# Recognizing ribosomal protein L7ae with an antibody Fv

This site on 50S ribosomal protein L7ae, from a Bacillota bacterium, poses a problem of mixed chemistry. Leucine, methionine, alanine and phenylalanine form a nonpolar helical surface beside arginines, a glutamate and a histidine. An antibody must cover the one while finding partners for the others. All structures here are computed, as is every judgment of whether a mutation raises, lowers or preserves binding.

Target sequence: MSYLNMLGLAQAAGAVVAGEGAVEAALRKSRVRLLLLASDASSNTTKRFRNLARRFQVPLLVIPASKDELGKCIGKGMRAVVGLTRHEFARLIEQGVQHEERAKTL

Starting Fv: VH: QVQLQQSGAEVKKPGESLKISCEASGYSLRNYFIGWVRQMPGKGLEWMGIIYPAFSYTRYSPPFQGQVTITADRSITTAYLEWSSLKASDTAMYYCARLLDDDDEDDISPWGQGTLVTVSS VL: DIQMTQSPDSLAVSLGERATINCESSQTLQYNYSGTNPLAWYQQKPGQPPKLLISWNSKRASGVPDRFSGSGSGTSFTLTISSLQAEDVAVYYCQQYLYEPDTFGQGTRLEIK

Predicted starting complex, target first:
């Protein structure tokens, strides 16, 4: 199962927050286990969420998916950033991204 | 009360099939990951695999991949662990448990009471 | 797989005394969320399922007495029972849940001396 399909399942389970404002609010409430950034997120957005991830000590992954793909997999418009709020979904998605990245570098 | 109820003890012969159950008492498993754990006689605990029943999503620990099948019922109240052909080495206690997570109940990880499976020739 | 190694394998402690059980992981169990580590401790009495004592390294589960505490970070973790009671005789397991598959330590048997 692709990590995008798993992200769609996580959304259906209520384990995804999406969009810069919502994700920042969830970070401040210590509800985010993993941050995902789209591959085509702006440099300003990337820098902002890299700093927030460091500040709140939350792992951040830049994923191969575009903003359009990321929004589409969770049934939303374009989204540059999403956060996973449940540990089990977060680690399954993180491992899925890492497995796909290793396959590409071979 | 948050409980998992398992099916009763089984005495089987090598080569027989078996399906044991883990039922949520009075609630749905829809929002939970359920895992199965093996404990061989006098030994420690081993995670066998997990299921997210709402989506029938399963993952197996490597030693158990292809050795057992984890499923759930359509009503999403019961998870199952199944062998198509039991071996004597399958003799063990089997537990189901709700995995630790970040829901409102993430401080709770209920375990079933266990199902003793004895496989003897 | 992340391997979890407990020490000692068995321990005898007098009633009212402190018991300390150690757990070491083959990899860092660092989770960058609020400084918590995805490590749990379980108690198992004969004929019973394991019972969760501690989650996220240091968070006591509901109904667990204050004498149980978890500590540590990185690769080294400790379960402490500050004043041993008779009902604490059991086997204790640590568990990591950072990377699948989840893995348990081999267990530590705790007895009254």
């Amino acid at each position: 199962m692709s990590y995008l399909n798993m992200l769609g399942l996580a959304q259906a389970a209520g384990a995804v927050v999406a969009g810069e404002g919502a994700v920042e609010a969830a970070l401040r409430k210590s509800r985010v286990r993993l941050l995902l950034l789209a591959s085509d997120a702006s440099s300003n957005t990337t820098k902002r969420f890299r700093n927030l991830a460091r500040r709140f000590q939350v792992p951040l992954l830049v994923i191969p998916a575009s903003k359009d793909e990321l929004g589409k997999c969770i049934g939303k418009g374009m989204r540059a950033v999403v956060g996973l709020t449940r540990h089990e979904f977060a680690r399954l998605i993180e491992q899925g991204v890492q497995h796909e990245e290793r396959a590409k570098t071979l | 009360q948050v409980q998992l109820q398992q099916s009763g003890a089984e005495v089987k012969k090598p080569g027989e099939s078996l399906k044991i159950s883990c039922e949520a008492s009075g609630y749905s498993l829809r929002n939970y990951f359920i895992g199965w754990v093996r404990q061989m006689p006098g030994k420690g605990l081993e995670w066998m695999g997990i299921i997210y029943p709402a989506f029938s999503y399963t993952r197996y620990s490597p030693p158990f991949q292809g050795q057992v099948t984890i499923t759930a019922d359509r009503s999403i109240t019961t998870a199952y662990l199944e062998w198509s052909s039991l071996k004597a080495s399958d003799t063990a206690m089997y537990y189901c448990a709700r995995l630790l997570d970040d829901d409102d109940e993430d401080d709770i990880s209920p375990w079933g009471q266990g199902t003793l499976v004895t496989v003897s020739s | 797989d992340i391997q979890m190694t407990q020490s000692p394998d068995s321990l005898a402690v007098s009633l009212g005394e402190r018991a300390t059980i150690n757990c070491e992981s083959s990899q860092t169990l660092q989770y960058n969320y609020s400084g918590t580590n995805p490590l749990a401790w379980y108690q198992q009495k004969p004929g019973q399922p394991p019972k969760l004592l501690i989650s996220w390294n240091s968070k006591r589960a509901s109904g667990v007495p204050d004498r149980f505490s978890g500590s540590g970070s990185g690769t080294s973790f400790t379960l402490t029972i500050s004043s041993l009671q008779a009902e604490d005789v059991a086997v204790y397991y640590c568990q990591q849940y950072l990377y699948e598959p989840d893995t348990f330590g081999q267990g530590t048997r705790l007895e009254i001396k």

Residues are numbered sequentially along each chain. Each variant is made from, and compared with, the working design, the best one so far.

## Light-chain P38F

Light-chain P38F is predicted to weaken affinity greatly. The CDR-L1 proline only grazes target H87, and the phenylalanine variant has no reliable pose. The ring may crowd the interface, or the loop may need proline's rigidity.

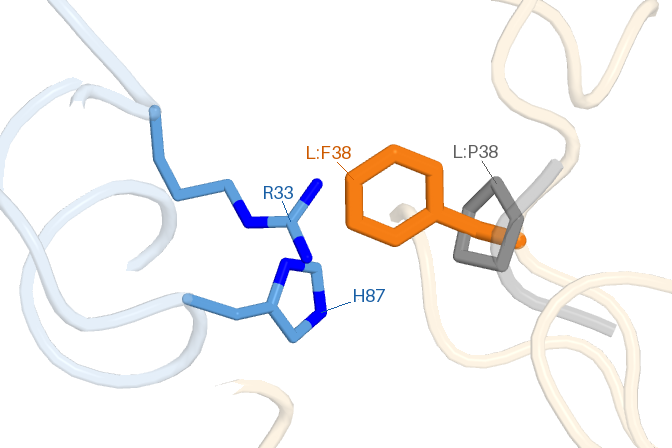
Light-chain P38F, laid onto the earlier pose near target R33 and H87, with the old side chain gray, the new one orange and target residues blue. The close-ups each come from a single predicted structure, whose polar contacts are dashed; a bond that most other predictions lack is treated as absent in the text.

## Heavy-chain D101E

After heavy-chain D101E, computed affinity is about the same. The longer CDR-H3 acid keeps the salt bridge to target R86 and still touches E88, but loses a hydrogen bond to the H87 backbone. Preserving the charge pair may be enough here. The aspartate stays.

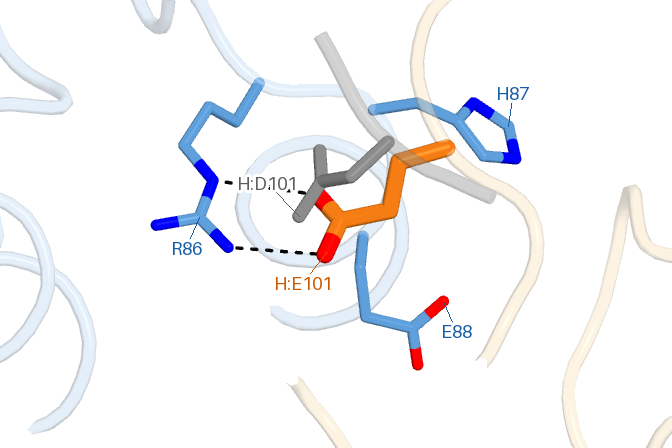
Heavy-chain D101E with target R86, H87 and E88.

## Heavy-chain Y57F

Per the model, heavy-chain Y57F probably enhances recognition. The CDR-H2 tyrosine lies against target M1, M6 and L92; phenylalanine keeps M1 and L92 and trades M6 for L9. Heavy-chain R59 also reaches target L92. Among such nonpolar neighbors, shedding a hydroxyl plausibly saves the cost of stripping its water away. The mutation enters the working design.

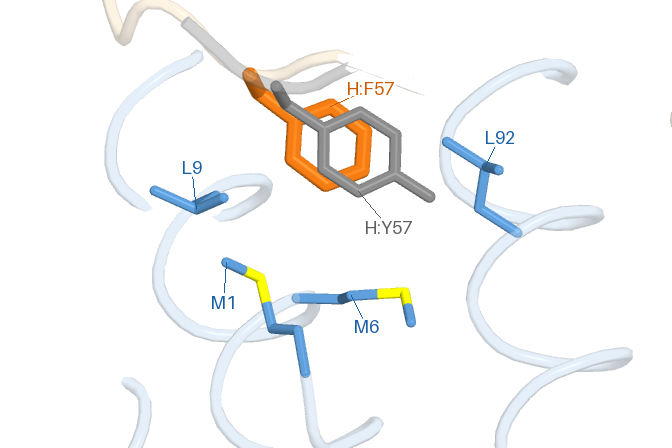
Heavy-chain Y57F with target M1, M6, L9 and L92.

## Heavy-chain F33Y

The modeled complex suggests that heavy-chain F33Y loosens binding severely. The CDR-H1 phenylalanine rests against target E88, F89 and L92, whereas the tyrosine variant cannot be placed with confidence. The added hydroxyl may find neither room nor a partner at the ring's tip.

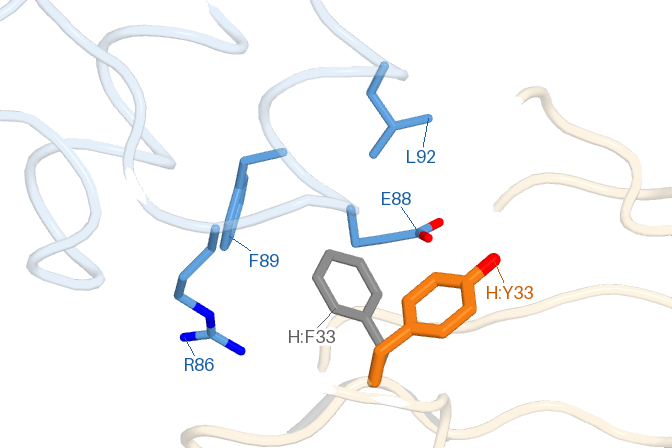
Heavy-chain F33Y, laid onto the earlier pose, with target R86, E88, F89 and L92.

## Heavy-chain L99I

Heavy-chain L99I likely makes the antibody neither tighter nor looser. The CDR-H3 leucine packs against target E88, which isoleucine scarcely reaches. That contact seems to contribute little, and leucine remains.

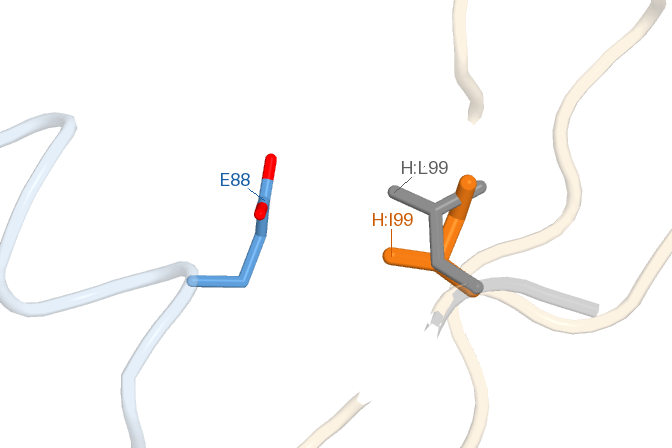
Heavy-chain L99I beside target E88.

## Light-chain Y99R

Light-chain Y99R improves predicted affinity. Like the tyrosine, the CDR-L3 arginine leans on target Q95, and it adds a hydrogen bond to Q98. A long, flexible donor may suit these glutamines well enough to offset the nearby positive charge of target R102. The working design takes the arginine.

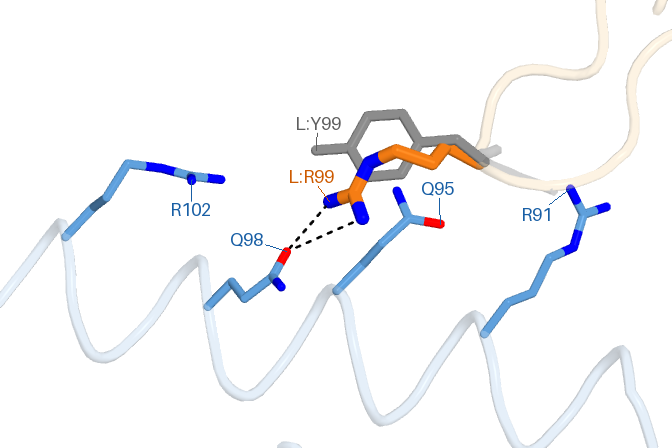
Light-chain Y99R with target R91, Q95, Q98 and R102.

## Heavy-chain Y52F

After heavy-chain Y52F, expected affinity is essentially unchanged. In the working design, this CDR-H2 tyrosine covers target A13 and F89 and hydrogen-bonds to R86. Phenylalanine preserves the packing without the bond, suggesting that the ring matters more than the hydroxyl. Tyrosine is retained.

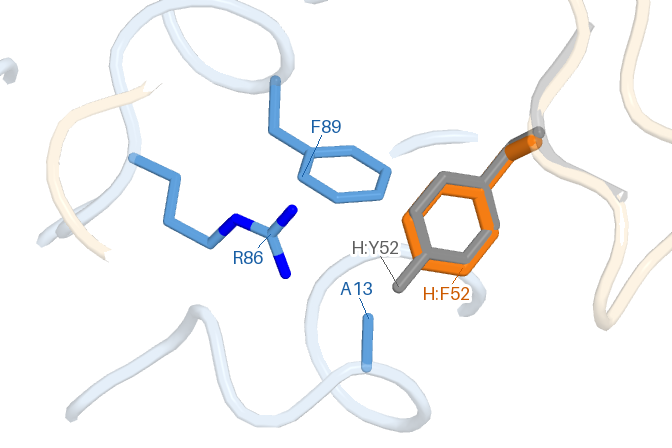
Heavy-chain Y52F with target A13, R86 and F89.

## Light-chain E100S

Per the model, light-chain E100S probably leaves recognition intact. Serine gives up the CDR-L3 glutamate's contact with target L92 but keeps the main-chain hydrogen bond to Q95, which needs no particular side chain. New CDR-L1 contacts with target R33 and P59 may also compensate. The mutation is not carried forward.

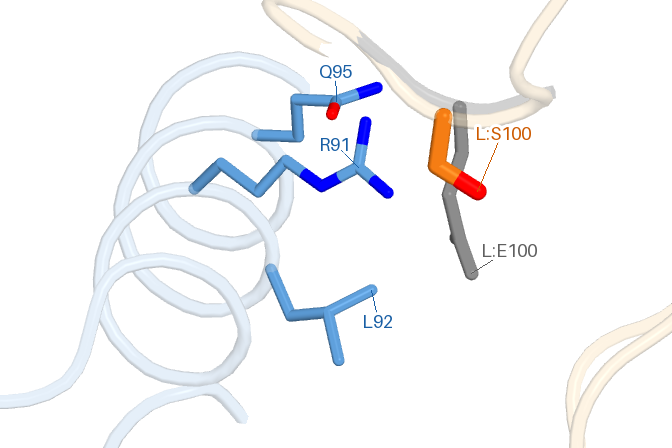
Light-chain E100S with target R91, L92 and Q95.

## Heavy-chain F33W

The modeled complex suggests that heavy-chain F33W tightens binding. Tryptophan meets the same target residues as phenylalanine, E88, F89 and L92, and its broader ring probably covers them more fully. Nearby, heavy-chain D101 gains a hydrogen bond to the target E88 backbone, while heavy-chain F57 leaves target L92. Tryptophan joins the working design.

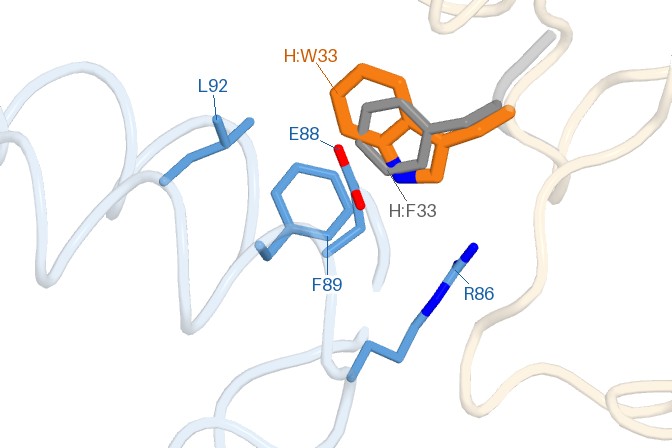
Heavy-chain F33W with target R86, E88, F89 and L92.

## Heavy-chain W33Y

Heavy-chain W33Y likely makes the antibody a far looser binder. The indole's packing against target E88, F89 and L92 gives way to an uncertain pose, as with the earlier tyrosine. Since both a smaller and a larger ring fit, the likely obstacle is the hydroxyl's placement rather than overall bulk.

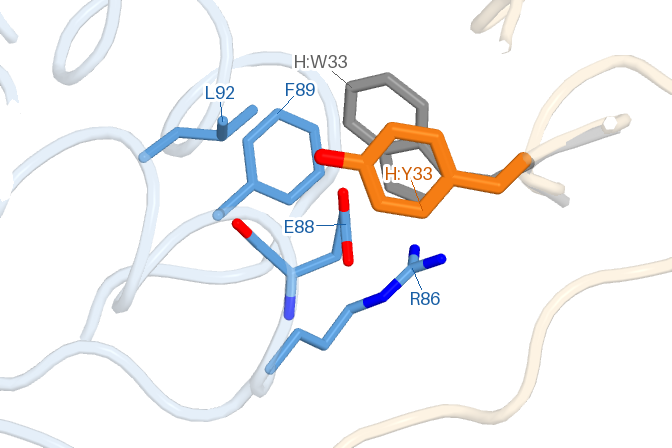
Heavy-chain W33Y, laid onto the earlier pose, with target R86, E88, F89 and L92.

## Light-chain Y97W

Light-chain Y97W sharply weakens predicted affinity. The CDR-L3 tyrosine packs against target H87, and its main chain hydrogen-bonds to H87 and R91. Tryptophan keeps the packing and the R91 bond but bonds differently to H87. Elsewhere, heavy-chain F55 loses target L9 and light-chain W56 loses target R33. The larger ring may shift the whole Fv, though these changes hardly explain so large a drop.

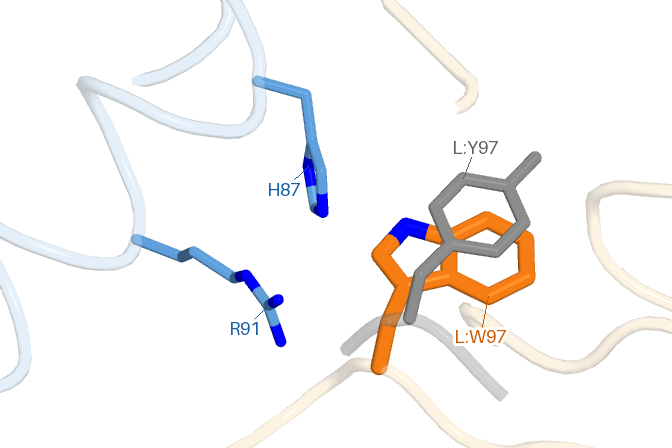
Light-chain Y97W with target H87 and R91.

## Heavy-chain Y52L

After heavy-chain Y52L, computed affinity is much lower. Leucine still touches target F89 but loses both A13 and the hydrogen bond to R86. Phenylalanine does without that bond at no clear cost, so the likelier cause is that a shorter, branched side chain cannot span this surface.

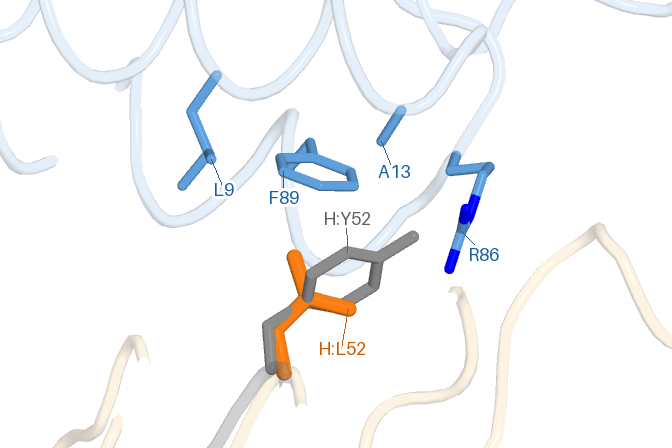
Heavy-chain Y52L with target L9, A13, R86 and F89.

## Heavy-chain Y52H

Per the model, heavy-chain Y52H probably impairs recognition, though less severely than leucine. Histidine likewise retains only target F89, and the main chain of heavy-chain N31 loses its hydrogen bond to target R86. A flat ring may help, but this small, polar one falls short of target A13.

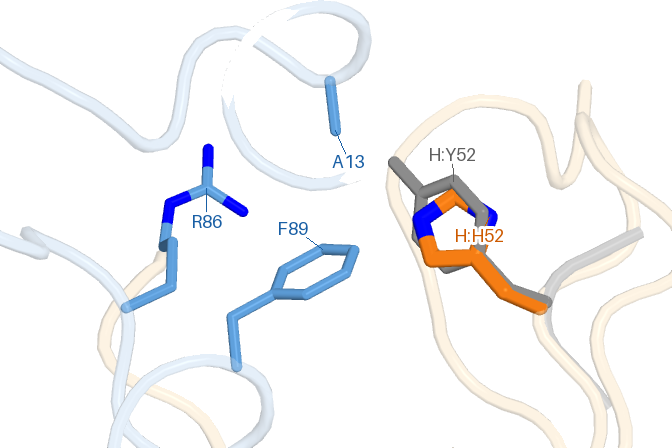
Heavy-chain Y52H with target A13, R86 and F89.

## Light-chain Y97F

The modeled complex suggests that light-chain Y97F does not appreciably change binding. Phenylalanine reproduces the packing against target H87 and the main-chain bonds to H87 and R91. Taken with the tryptophan variant, this points to ring size as the requirement and the hydroxyl as dispensable. Tyrosine stays.

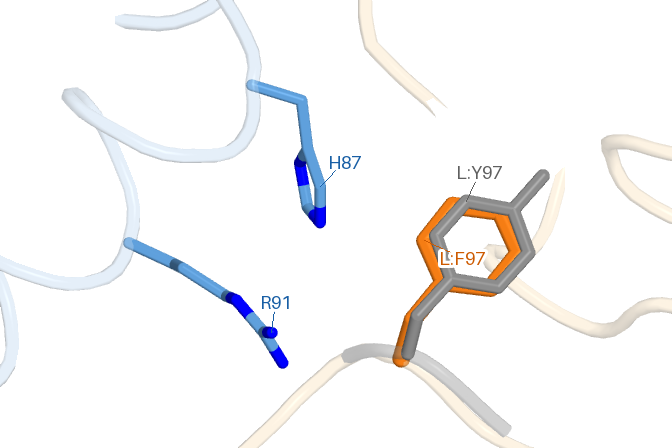
Light-chain Y97F with target H87 and R91.

## Heavy-chain D102E

Heavy-chain D102E likely makes the antibody a looser binder. The CDR-H3 aspartate pairs with target R33, touches R86 and hydrogen-bonds to the H87 backbone. Glutamate keeps the salt bridge and packs against H87, but forfeits the R86 contact and the backbone bond. Heavy-chain D101 also loses its bond to the target E88 backbone, and light-chain W56 leaves target R33. The extra methylene appears to disturb a network that depends on the shorter acid.

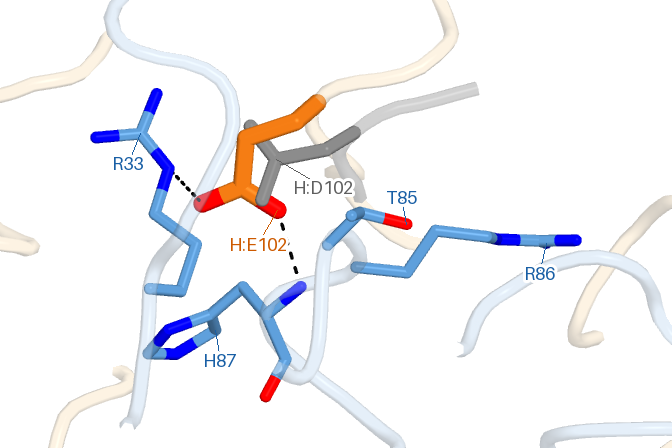
Heavy-chain D102E with target R33, T85, R86 and H87.

## The resulting design

The best design combines heavy-chain F33W+Y57F with light-chain Y99R. It has a confidently modeled interface and is predicted to bind far better than the starting Fv.

Final Fv: VH: QVQLQQSGAEVKKPGESLKISCEASGYSLRNYWIGWVRQMPGKGLEWMGIIYPAFSFTRYSPPFQGQVTITADRSITTAYLEWSSLKASDTAMYYCARLLDDDDEDDISPWGQGTLVTVSS VL: DIQMTQSPDSLAVSLGERATINCESSQTLQYNYSGTNPLAWYQQKPGQPPKLLISWNSKRASGVPDRFSGSGSGTSFTLTISSLQAEDVAVYYCQQYLREPDTFGQGTRLEIK

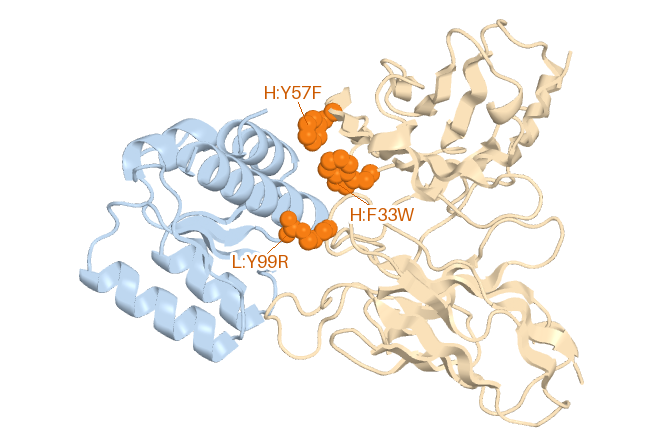
The final complex, with the target pale blue, the Fv pale orange and side chains that differ from the start as orange spheres.

## What this target asks of a binder

On the nonpolar surface, the predictions favor aromatic rings of particular shapes: tryptophan at heavy-chain 33 over target E88, F89 and L92, phenylalanine at heavy-chain 57 against target M1 and L9, and tyrosine or phenylalanine at heavy-chain 52 across target A13 and F89.

On the polar side, they favor acids facing target R86 and R33, with either length accepted at heavy-chain 101 but aspartate preferred at 102. Light-chain 97 suits tyrosine or phenylalanine against target H87. Arginine is favored at light-chain 99 beside target Q95, although its bond to Q98 is absent from the final model, leaving the reason uncertain. Heavy-chain 99 and light-chain 100 each tolerate the substitution tried.

The predictions argue against tyrosine at heavy-chain 33, leucine or histidine at heavy-chain 52, glutamate at heavy-chain 102, tryptophan at light-chain 97 and phenylalanine in place of light-chain P38.